User: Which surface of this START-like domain-containing protein does the nanobody cover?

Target: MKKQQLIIEHELKCNSPNIIWDLLSTDSGLTRWLADDVKQQGDKLTFTWGEVWKHHEIRTATIVKNIKLKCIRIKWDDEEGTDSYFELRLEKGHITNDYVLTIIDFAWEDELESIRAIWNDNLTRLRLTCGI

Starting nanobody: QLQLVESGGGLVQAGGSMRLSCAASGSISFSLIGWHRQAPGKQRELVAWIFLDDANYDDSVKGRFTISRDNTKNTVYLQMNSLKVEDTAVYYCARIVHNRLVADYWGQGTQVTVSS

The predicted pose of the binder on its target:
């Protein structure tokens, strides 16, 4: 079974690229919208969903690309040796002049719609946190 | 689309045993399936889950509950031994999205009542 690419484009209402970038590229920023906890040590990230003392999911990853205000790509450690990755891109729209977040993820085919729904919930949380 | 139907619940004395079944309407061979429970007035909690042959348990049930699957029947089982009054709950079967603690399909639940 092979994971499929999922691409989500989301228009942001925040006009401060540095604020947006902090939310996309730092462990404290990601903890506000993407996971329940994110800890960074060097180029390693540890993501936690759920409560640590009960039932939780922990996933580790390595930052493989980090271009300020443009792109952060991580490789999940459990997907080493595969083509799968997770990437957040930040671009400014030409026509609307709004920032656009592009999410690139990979998921099992029968989970694609569920993963899209989870991303949409995360993006709602991102919007609330950004104050826009 | 995917339907999950629990069965096997009922009344049991403390110290007794019970086996729950979760029948799926389609293949779950590559699905992560979990048993959750919700006691009166409490939040729903995941107590056991299985992916392929890898079974996992919450500490509160470890050693007493066993999760297993039969792919030829598209069914996941929860064998519950040494039952305690605290295990009284509605038990739900769910498909858990891989690498997330989020269920996208739920069964209707089956009541388990453990009497002292």
């Amino acid at each position: 079974m092979k994971k499929q690419q999922l691409i989500i484009e989301h228009e942001l209402k925040c006009n401060s690229p540095n604020i947006i970038w902090d939310l996309l590229s730092t462990d404290s920023g990601l903890t506000r919208w993407l996971a329940d906890d994110v800890k960074q040590q060097g180029d390693k990230l540890t993501f936690t969903w759920g409560e640590v003392w009960k039932h939780h999911e922990i996933r580790t990853a390595t930052i493989v690309k980090n271009i300020k205000l443009k792109c952060i790509r991580i490789k999940w450690d459990d997907e080493e040796g595969t083509d799968s990755y997770f990437e957040l891109r930040l671009e400014k729209g030409h026509i609307t002049n709004d920032y656009v977040l592009t999410i690139i993820d990979f998921a099992w085919e029968d989970e694609l719609e569920s993963i899209r729904a989870i991303w949409n919930d995360n993006l709602t949380r991102l919007r609330l946190t950004c104050g826009i | 689309q995917l339907q999950l139907v629990e069965s096997g619940g009922g009344l049991v004395q403390a110290g007794g045993s019970m086996r729950l079944s979760c029948a799926a309407s389609g293949s779950i061979s590559f699905s992560l399936i979990g048993w959750h429970r919700q006691a009166p007035g409490k939040q729903r909690e995941l107590v056991a889950w299985i992916f392929l042959d890898d079974a996992n348990y919450d500490d509160s049930v470890k050693g007493r509950f066993t999760i297993s699957r039969d792919n030829t029947k598209n069914t996941v089982y929860l064998q519950m031994n040494s039952l305690k009054v605290e295990d009284t709950a509605v038990y739900y079967c769910a498909r858990i999205v891989h690498n997330r603690l989020v269920a996208d399909y739920w069964g209707q639940g089956t009541q388990v009542t453990v009497s002292s």

Reply: It covers a helical stretch around target Ile115 and Ile118, a strand carrying Arg59, and loops bearing Trp49, His56, Trp108 and Asp110. Numbering is sequential along each chain. All structures and effects on binding here are computed, not measured. Each trial modifies the best design so far, called the reference.

User: Does Asp58Ser + Asp104Tyr cost any binding?

Reply: Yes, a great deal is predicted to be lost. Binder Asp104 hydrogen-bonds to target Ser114, while binder Asp58 only grazes the surface. The variant cannot be placed reliably, so neither change can be singled out. The start remains the reference.

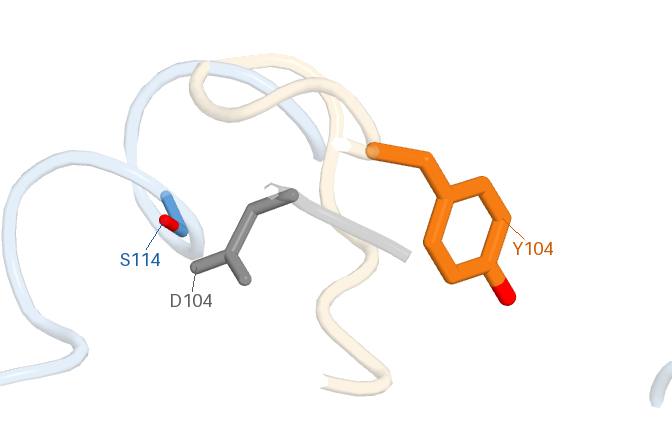
Asp104Tyr overlaid on the earlier pose, with the old side chain gray, the new one orange and target Ser114 blue. Here and below, any dashes link polar atoms that lie close in one sampled model; the text follows the consensus of the predictions, so the two can differ.

User: How does Phe30His + Arg100Phe affect the bound state?

Reply: It is greatly stabilised in the prediction, and this becomes the reference. Binder Arg100 in CDR3 sits near target Arg59, a like charge. Phenylalanine removes that charge and nestles against target Leu34, Trp49, Ile118 and Trp119, a hydrophobic patch that plausibly suits it. In CDR1, where Phe30 has no steady partner, histidine meets target Trp108 and hydrogen-bonds to Asp110. The pose also shifts, and either change may contribute.

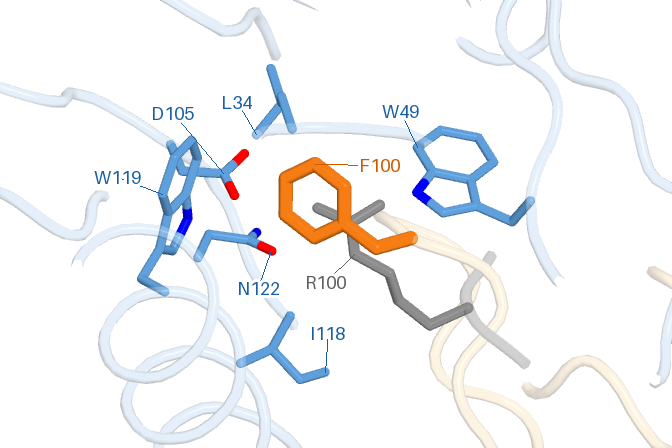
Arg100Phe among target Leu34, Trp49, Ile118 and Trp119.

User: Is the effect of Trp49Ala + His98Phe on affinity positive, negative or null?

Reply: Strongly negative, as modelled, with no dependable pose. In the reference, which stands, binder Trp49 rests on target His56, and binder His98 hydrogen-bonds to target Arg59 and Asp78. Alanine removes the packing ring, and phenylalanine's side chain cannot form those bonds.

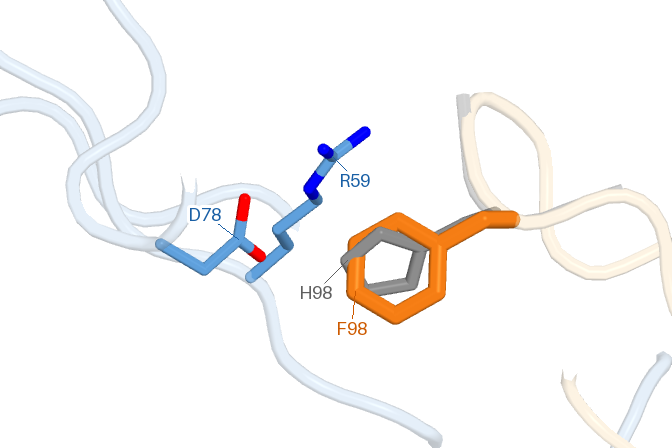
His98Phe beside target Arg59 and Asp78.

User: Is binding gained or reduced with Val97Ile + Asn99Ser + Phe100Thr?

Reply: Predicted binding is sharply reduced, so the reference holds. Binder Val97 touches the target helix, and binder Asn99 hydrogen-bonds to target Asp105 and the Phe106 backbone. The new pose is uncertain, but serine may fall short of those partners, and threonine may underfill the hydrophobic patch.

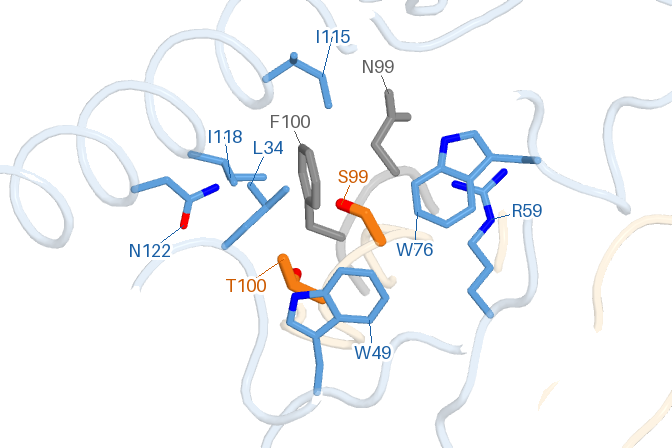
Asn99Ser + Phe100Thr overlaid on the earlier pose, near target Trp49, Arg59 and Ile118.

User: Is the His30Asn + Phe51Tyr variant predicted to bind more strongly?

Reply: Yes, it is, and both changes carry forward. Binder Asn30 trades histidine's hydrogen bond to target Asp110 for a backbone bond to Trp108 and contact with Met1. In CDR2, Phe51 makes no lasting contact, whereas tyrosine hydrogen-bonds to target Trp108, presumably through its added hydroxyl. A better grip on that loop may explain the gain.

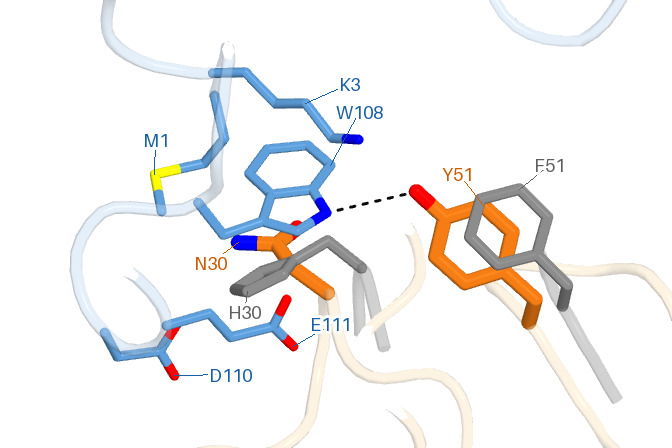
His30Asn + Phe51Tyr near target Met1, Trp108 and Asp110.

User: Does Asn30His + Asn99Arg leave binding intact?

Reply: No, predicted binding is badly impaired, no clear pose emerges, and the reference stays. Binder His30 is tolerated in the previous reference, which casts suspicion on Arg99. It is probably too long to reproduce asparagine's bonds to target Asp105 and Phe106.

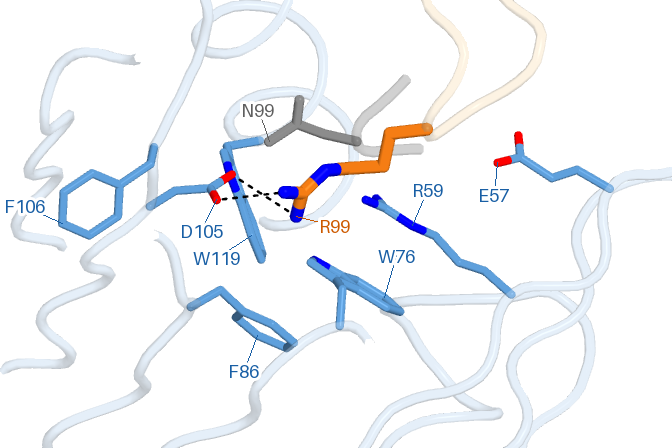
Asn99Arg near target Arg59, Asp105 and Phe106.

User: Is there a binding cost to Ser27Lys + Asn99Ile?

Reply: Yes, a large computed one, so neither is kept. Binder Ser27 merely brushes target Asp110, while isoleucine removes the amide that binder Asn99 uses for hydrogen bonding. That seems the likelier cause, though the variant's placement is unresolved.

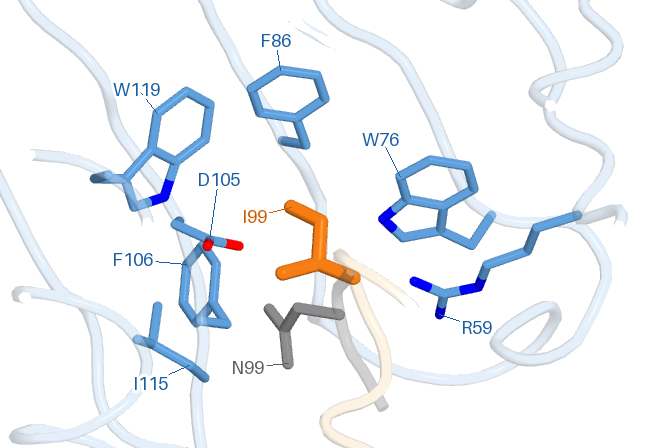
Asn99Ile near target Asp105, Phe106 and Ile115.

User: What does Asn30Met + Asp58Thr + Phe100Arg do to the bound state?

Reply: The modelled complex is heavily destabilised, and the reference stands. The pose shifts, binder positions 30 and 51 lose target Trp108, and binder Thr58 lacks aspartate's bond to target His56. Binder Arg100 gains a salt bridge to target Asp105, but lies near Arg59 and gives up packing against Trp49 and Trp119. The bridge apparently cannot offset the combined losses.

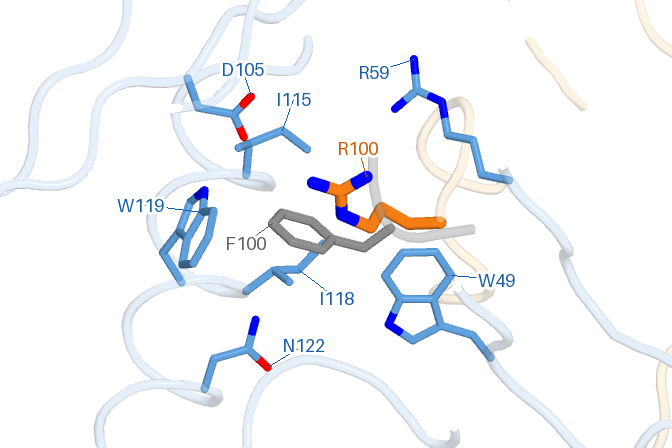
Phe100Arg among target Trp49, Arg59, Asp105 and Ile118.

User: Which way does Arg95Trp + His98Asn + Phe100Ser move affinity, if at all?

Reply: Far downward in the prediction, leaving the reference unchanged. Binder Arg95 forms a salt bridge with target Asp110 that tryptophan cannot make. Asparagine may miss histidine's partners, target Lys3 and Asp78, and serine offers the hydrophobic patch little. Without a trustworthy pose, these remain inferences.

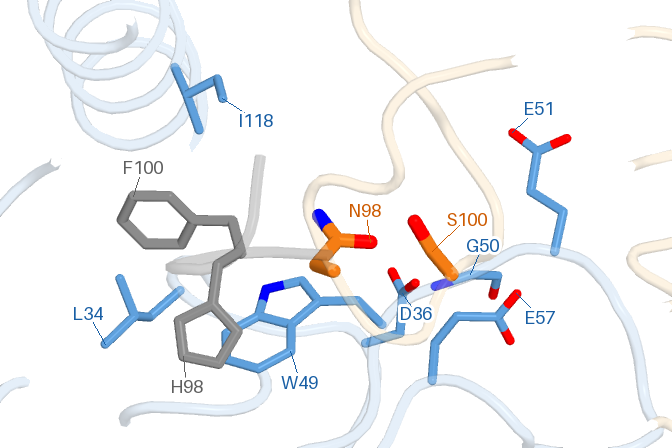
His98Asn + Phe100Ser overlaid on the earlier pose, near target Leu34, Trp49 and Ile118.

User: Does Tyr51Met + Val97Trp + Leu101Asp gain or lose binding?

Reply: It is expected to lose a great deal and is set aside. Binder Leu101 lies against target Trp49, Glu57, Ile58 and Arg59, where aspartate might be repelled by the glutamate. Methionine lacks tyrosine's hydroxyl, and tryptophan may crowd the target helix. No settled pose distinguishes these possibilities.

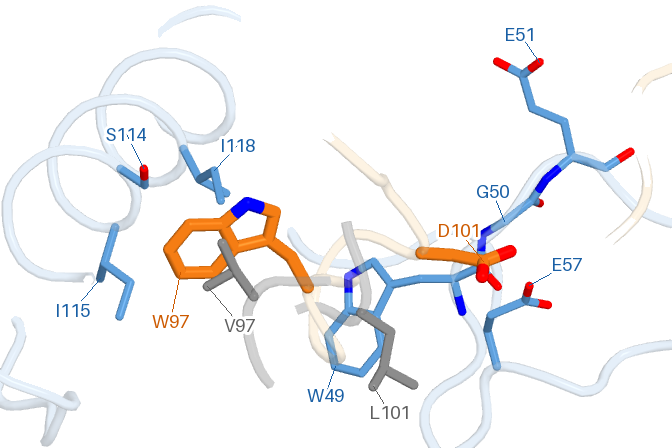
Val97Trp + Leu101Asp overlaid on the earlier pose, near target Trp49, Glu57 and Ile115.

User: Should His98Trp + Phe100Trp + Leu101Tyr bind more strongly?

Reply: No, it is predicted to bind far more weakly, so the reference remains. These CDR3 positions already touch the target, around Asp78, Trp119 and Ile58 respectively. Enlarging them together may overfill the site, although the new geometry is unreliable.

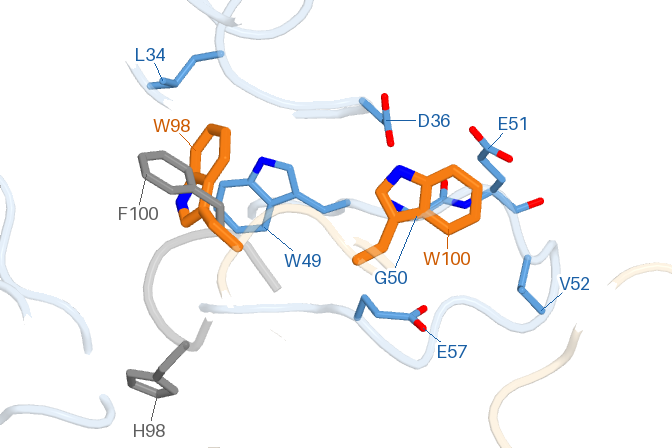
His98Trp + Phe100Trp overlaid on the earlier pose, near target Leu34, Trp49 and Glu57.

User: Is binding preserved with Trp49Asn + Asn99Tyr + Phe100Leu?

Reply: No, computed binding falls steeply, and nothing carries forward. The binder gives up the rings facing target His56 and the hydrophobic patch, along with the amide bonded to target Asp105. With the pose undetermined, leucine cannot be judged alone.

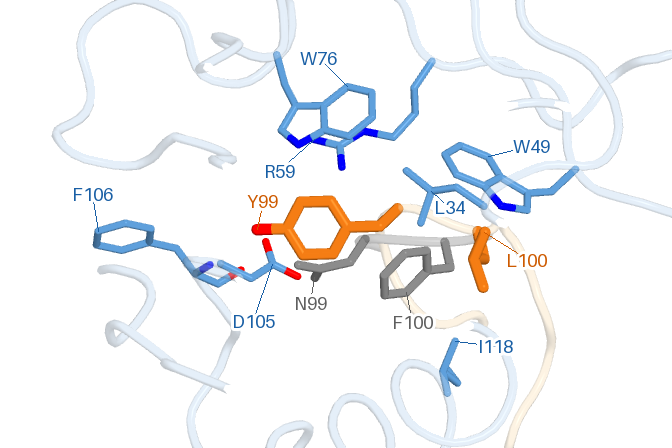
Asn99Tyr + Phe100Leu overlaid on the earlier pose, near target Trp49, Asp105 and Phe106.

User: Does Arg95Lys + Asn99Phe cost anything?

Reply: Yes, the predicted loss is large, with no convincing pose, and the reference holds. Lysine keeps the positive charge that pairs with target Asp110, so the likelier problem is a bulky ring replacing binder Asn99's hydrogen-bonding side chain.

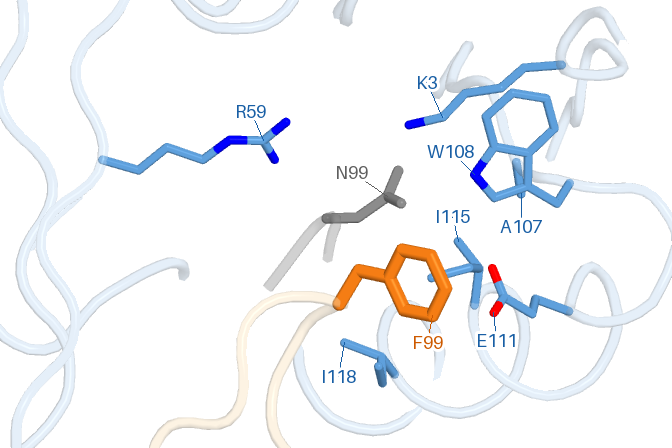
Asn99Phe near target Lys3, Arg59 and Ile115.

User: How would you characterise the bound state with Asp58Trp + His98Tyr + Phe100Glu?

Reply: Severely destabilised, by prediction, so the reference is retained. Glutamate would bring a charge to the hydrophobic patch, while the larger rings could disrupt bonds to target His56 and Asp78. The variant's own contacts cannot be assigned.

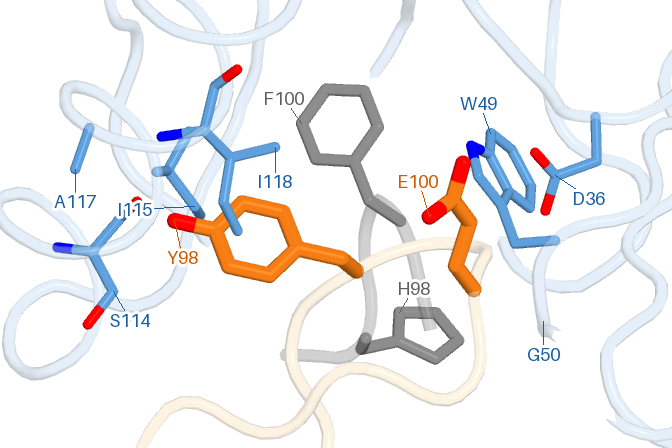
His98Tyr + Phe100Glu overlaid on the earlier pose, near target Trp49, Ile115 and Ile118.

User: Is Asp58Glu + Val97Leu + Leu101Trp positive, negative or neutral for affinity?

Reply: Positive, as computed, making this the reference. Binder Trp101 keeps leucine's contact with target Trp49, Glu57 and Ile58 and adds a hydrogen bond to the Ile58 backbone, plausibly through its ring NH. Binder Leu97 keeps target Ile115 and exchanges Ile118 for Glu111 and Ser114. Binder Glu58 loses aspartate's hold on target His56, so the contacts point toward the CDR3 changes without isolating either.

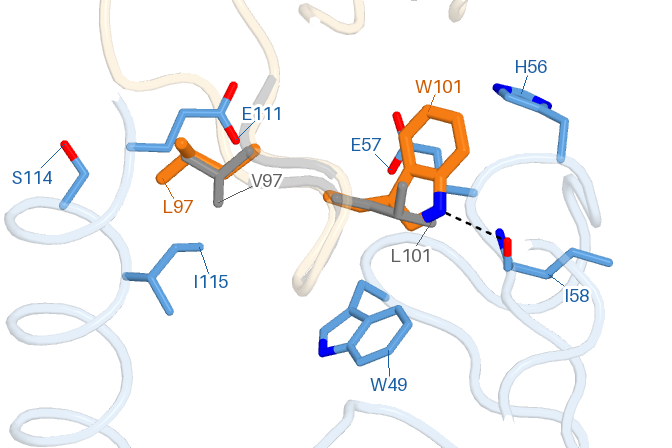
Val97Leu + Leu101Trp near target Trp49, Ile58, Ser114 and Ile115.

User: Is binding gained or reduced with Asn30His + His98Arg + Trp101Phe?

Reply: Reduced, according to the prediction, and the reference stays. Binder Arg98 makes a salt bridge with target Asp78 but approaches the positive Arg59. Binder Phe101 lacks the bond to target Ile58. Binder His30 still touches target Trp108, yet the hydrogen bonds to it from binder positions 30 and 51 disappear. Any of these may contribute.

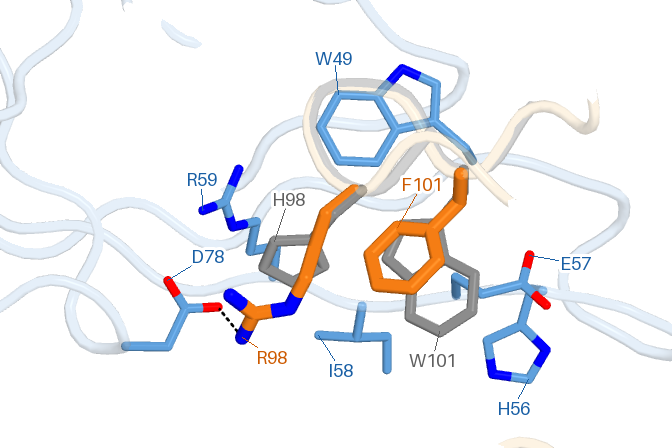
His98Arg + Trp101Phe near target Ile58, Arg59 and Asp78.

User: Is Trp49Leu + His98Trp expected to bind more tightly?

Reply: No, much weaker binding is expected, so both are dropped. Leucine may cover target His56 less well, and tryptophan may not fit where histidine meets target Arg59 and Asp78. The pose is too uncertain to tell.

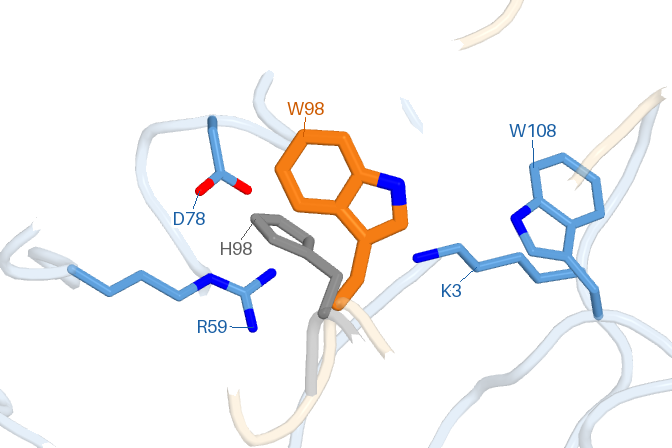
His98Trp near target Lys3, Arg59 and Asp78.

User: Does Leu97Arg + Asn99Ser leave binding intact?

Reply: No, modelled binding is greatly impaired, and the reference stands. No firm pose emerges, but arginine would put a charge beside target Ile115, and serine may again be too short to reach target Asp105 and Phe106.

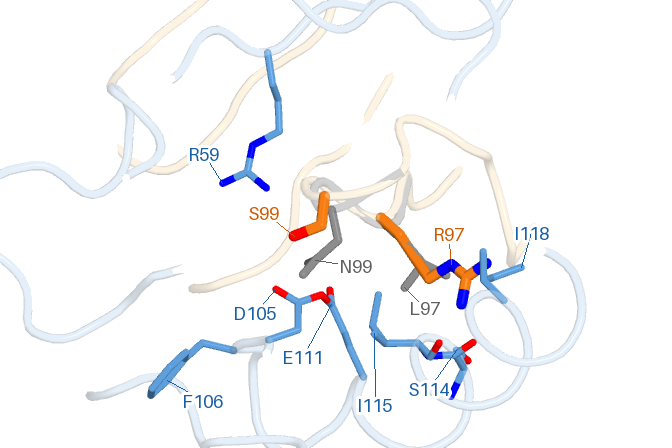
Leu97Arg + Asn99Ser overlaid on the earlier pose, near target Asp105, Phe106 and Ile115.

User: Which design ranks best overall?

Reply: The one carrying Phe30Asn + Phe51Tyr + Asp58Glu + Val97Leu + Arg100Phe + Leu101Trp. It is predicted to bind far better than the start, with a confidently modelled interface.

Its sequence: QLQLVESGGGLVQAGGSMRLSCAASGSISNSLIGWHRQAPGKQRELVAWIYLDDANYEDSVKGRFTISRDNTKNTVYLQMNSLKVEDTAVYYCARILHNFWVADYWGQGTQVTVSS

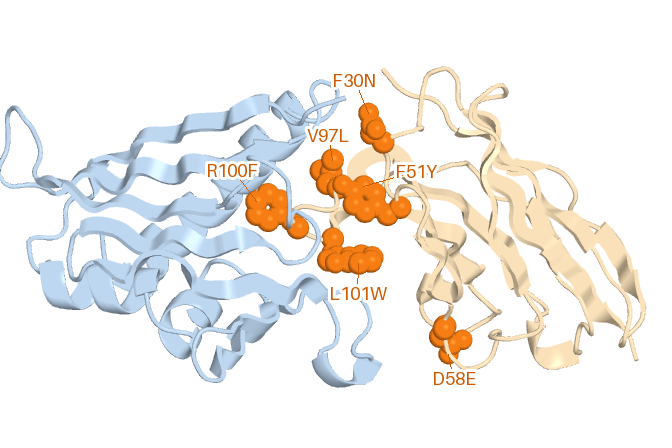
The whole complex, target pale blue and binder pale orange, with side chains that differ from the start as orange spheres.

User: What does this target want from a binder?

Reply: The predictions favor a CDR3 that combines hydrophobic packing with well-placed polar groups. Binder Phe100 covers target Trp49, Ile115, Ile118 and Trp119, binder Leu97 lies along the helix, and binder Trp101 both packs against target Ile58 and bonds to its backbone. Between them, compact polar side chains are preferred: binder His98 for target Asp78, and binder Asn99 for target Asp105 and Phe106.

Around that core, binder Asn30 and Tyr51 hydrogen-bond to target Trp108. Binder Arg95 supplies a positive charge for target Asp110, binder Asp104 a hydrogen bond for target Ser114, and binder Trp49 a ring for target His56.

The predictions disfavor replacing binder Asn99, enlarging His98, or putting charged or small polar residues at position 100. Every trial combines changes, so these individual preferences are inferred from contacts and recurring patterns.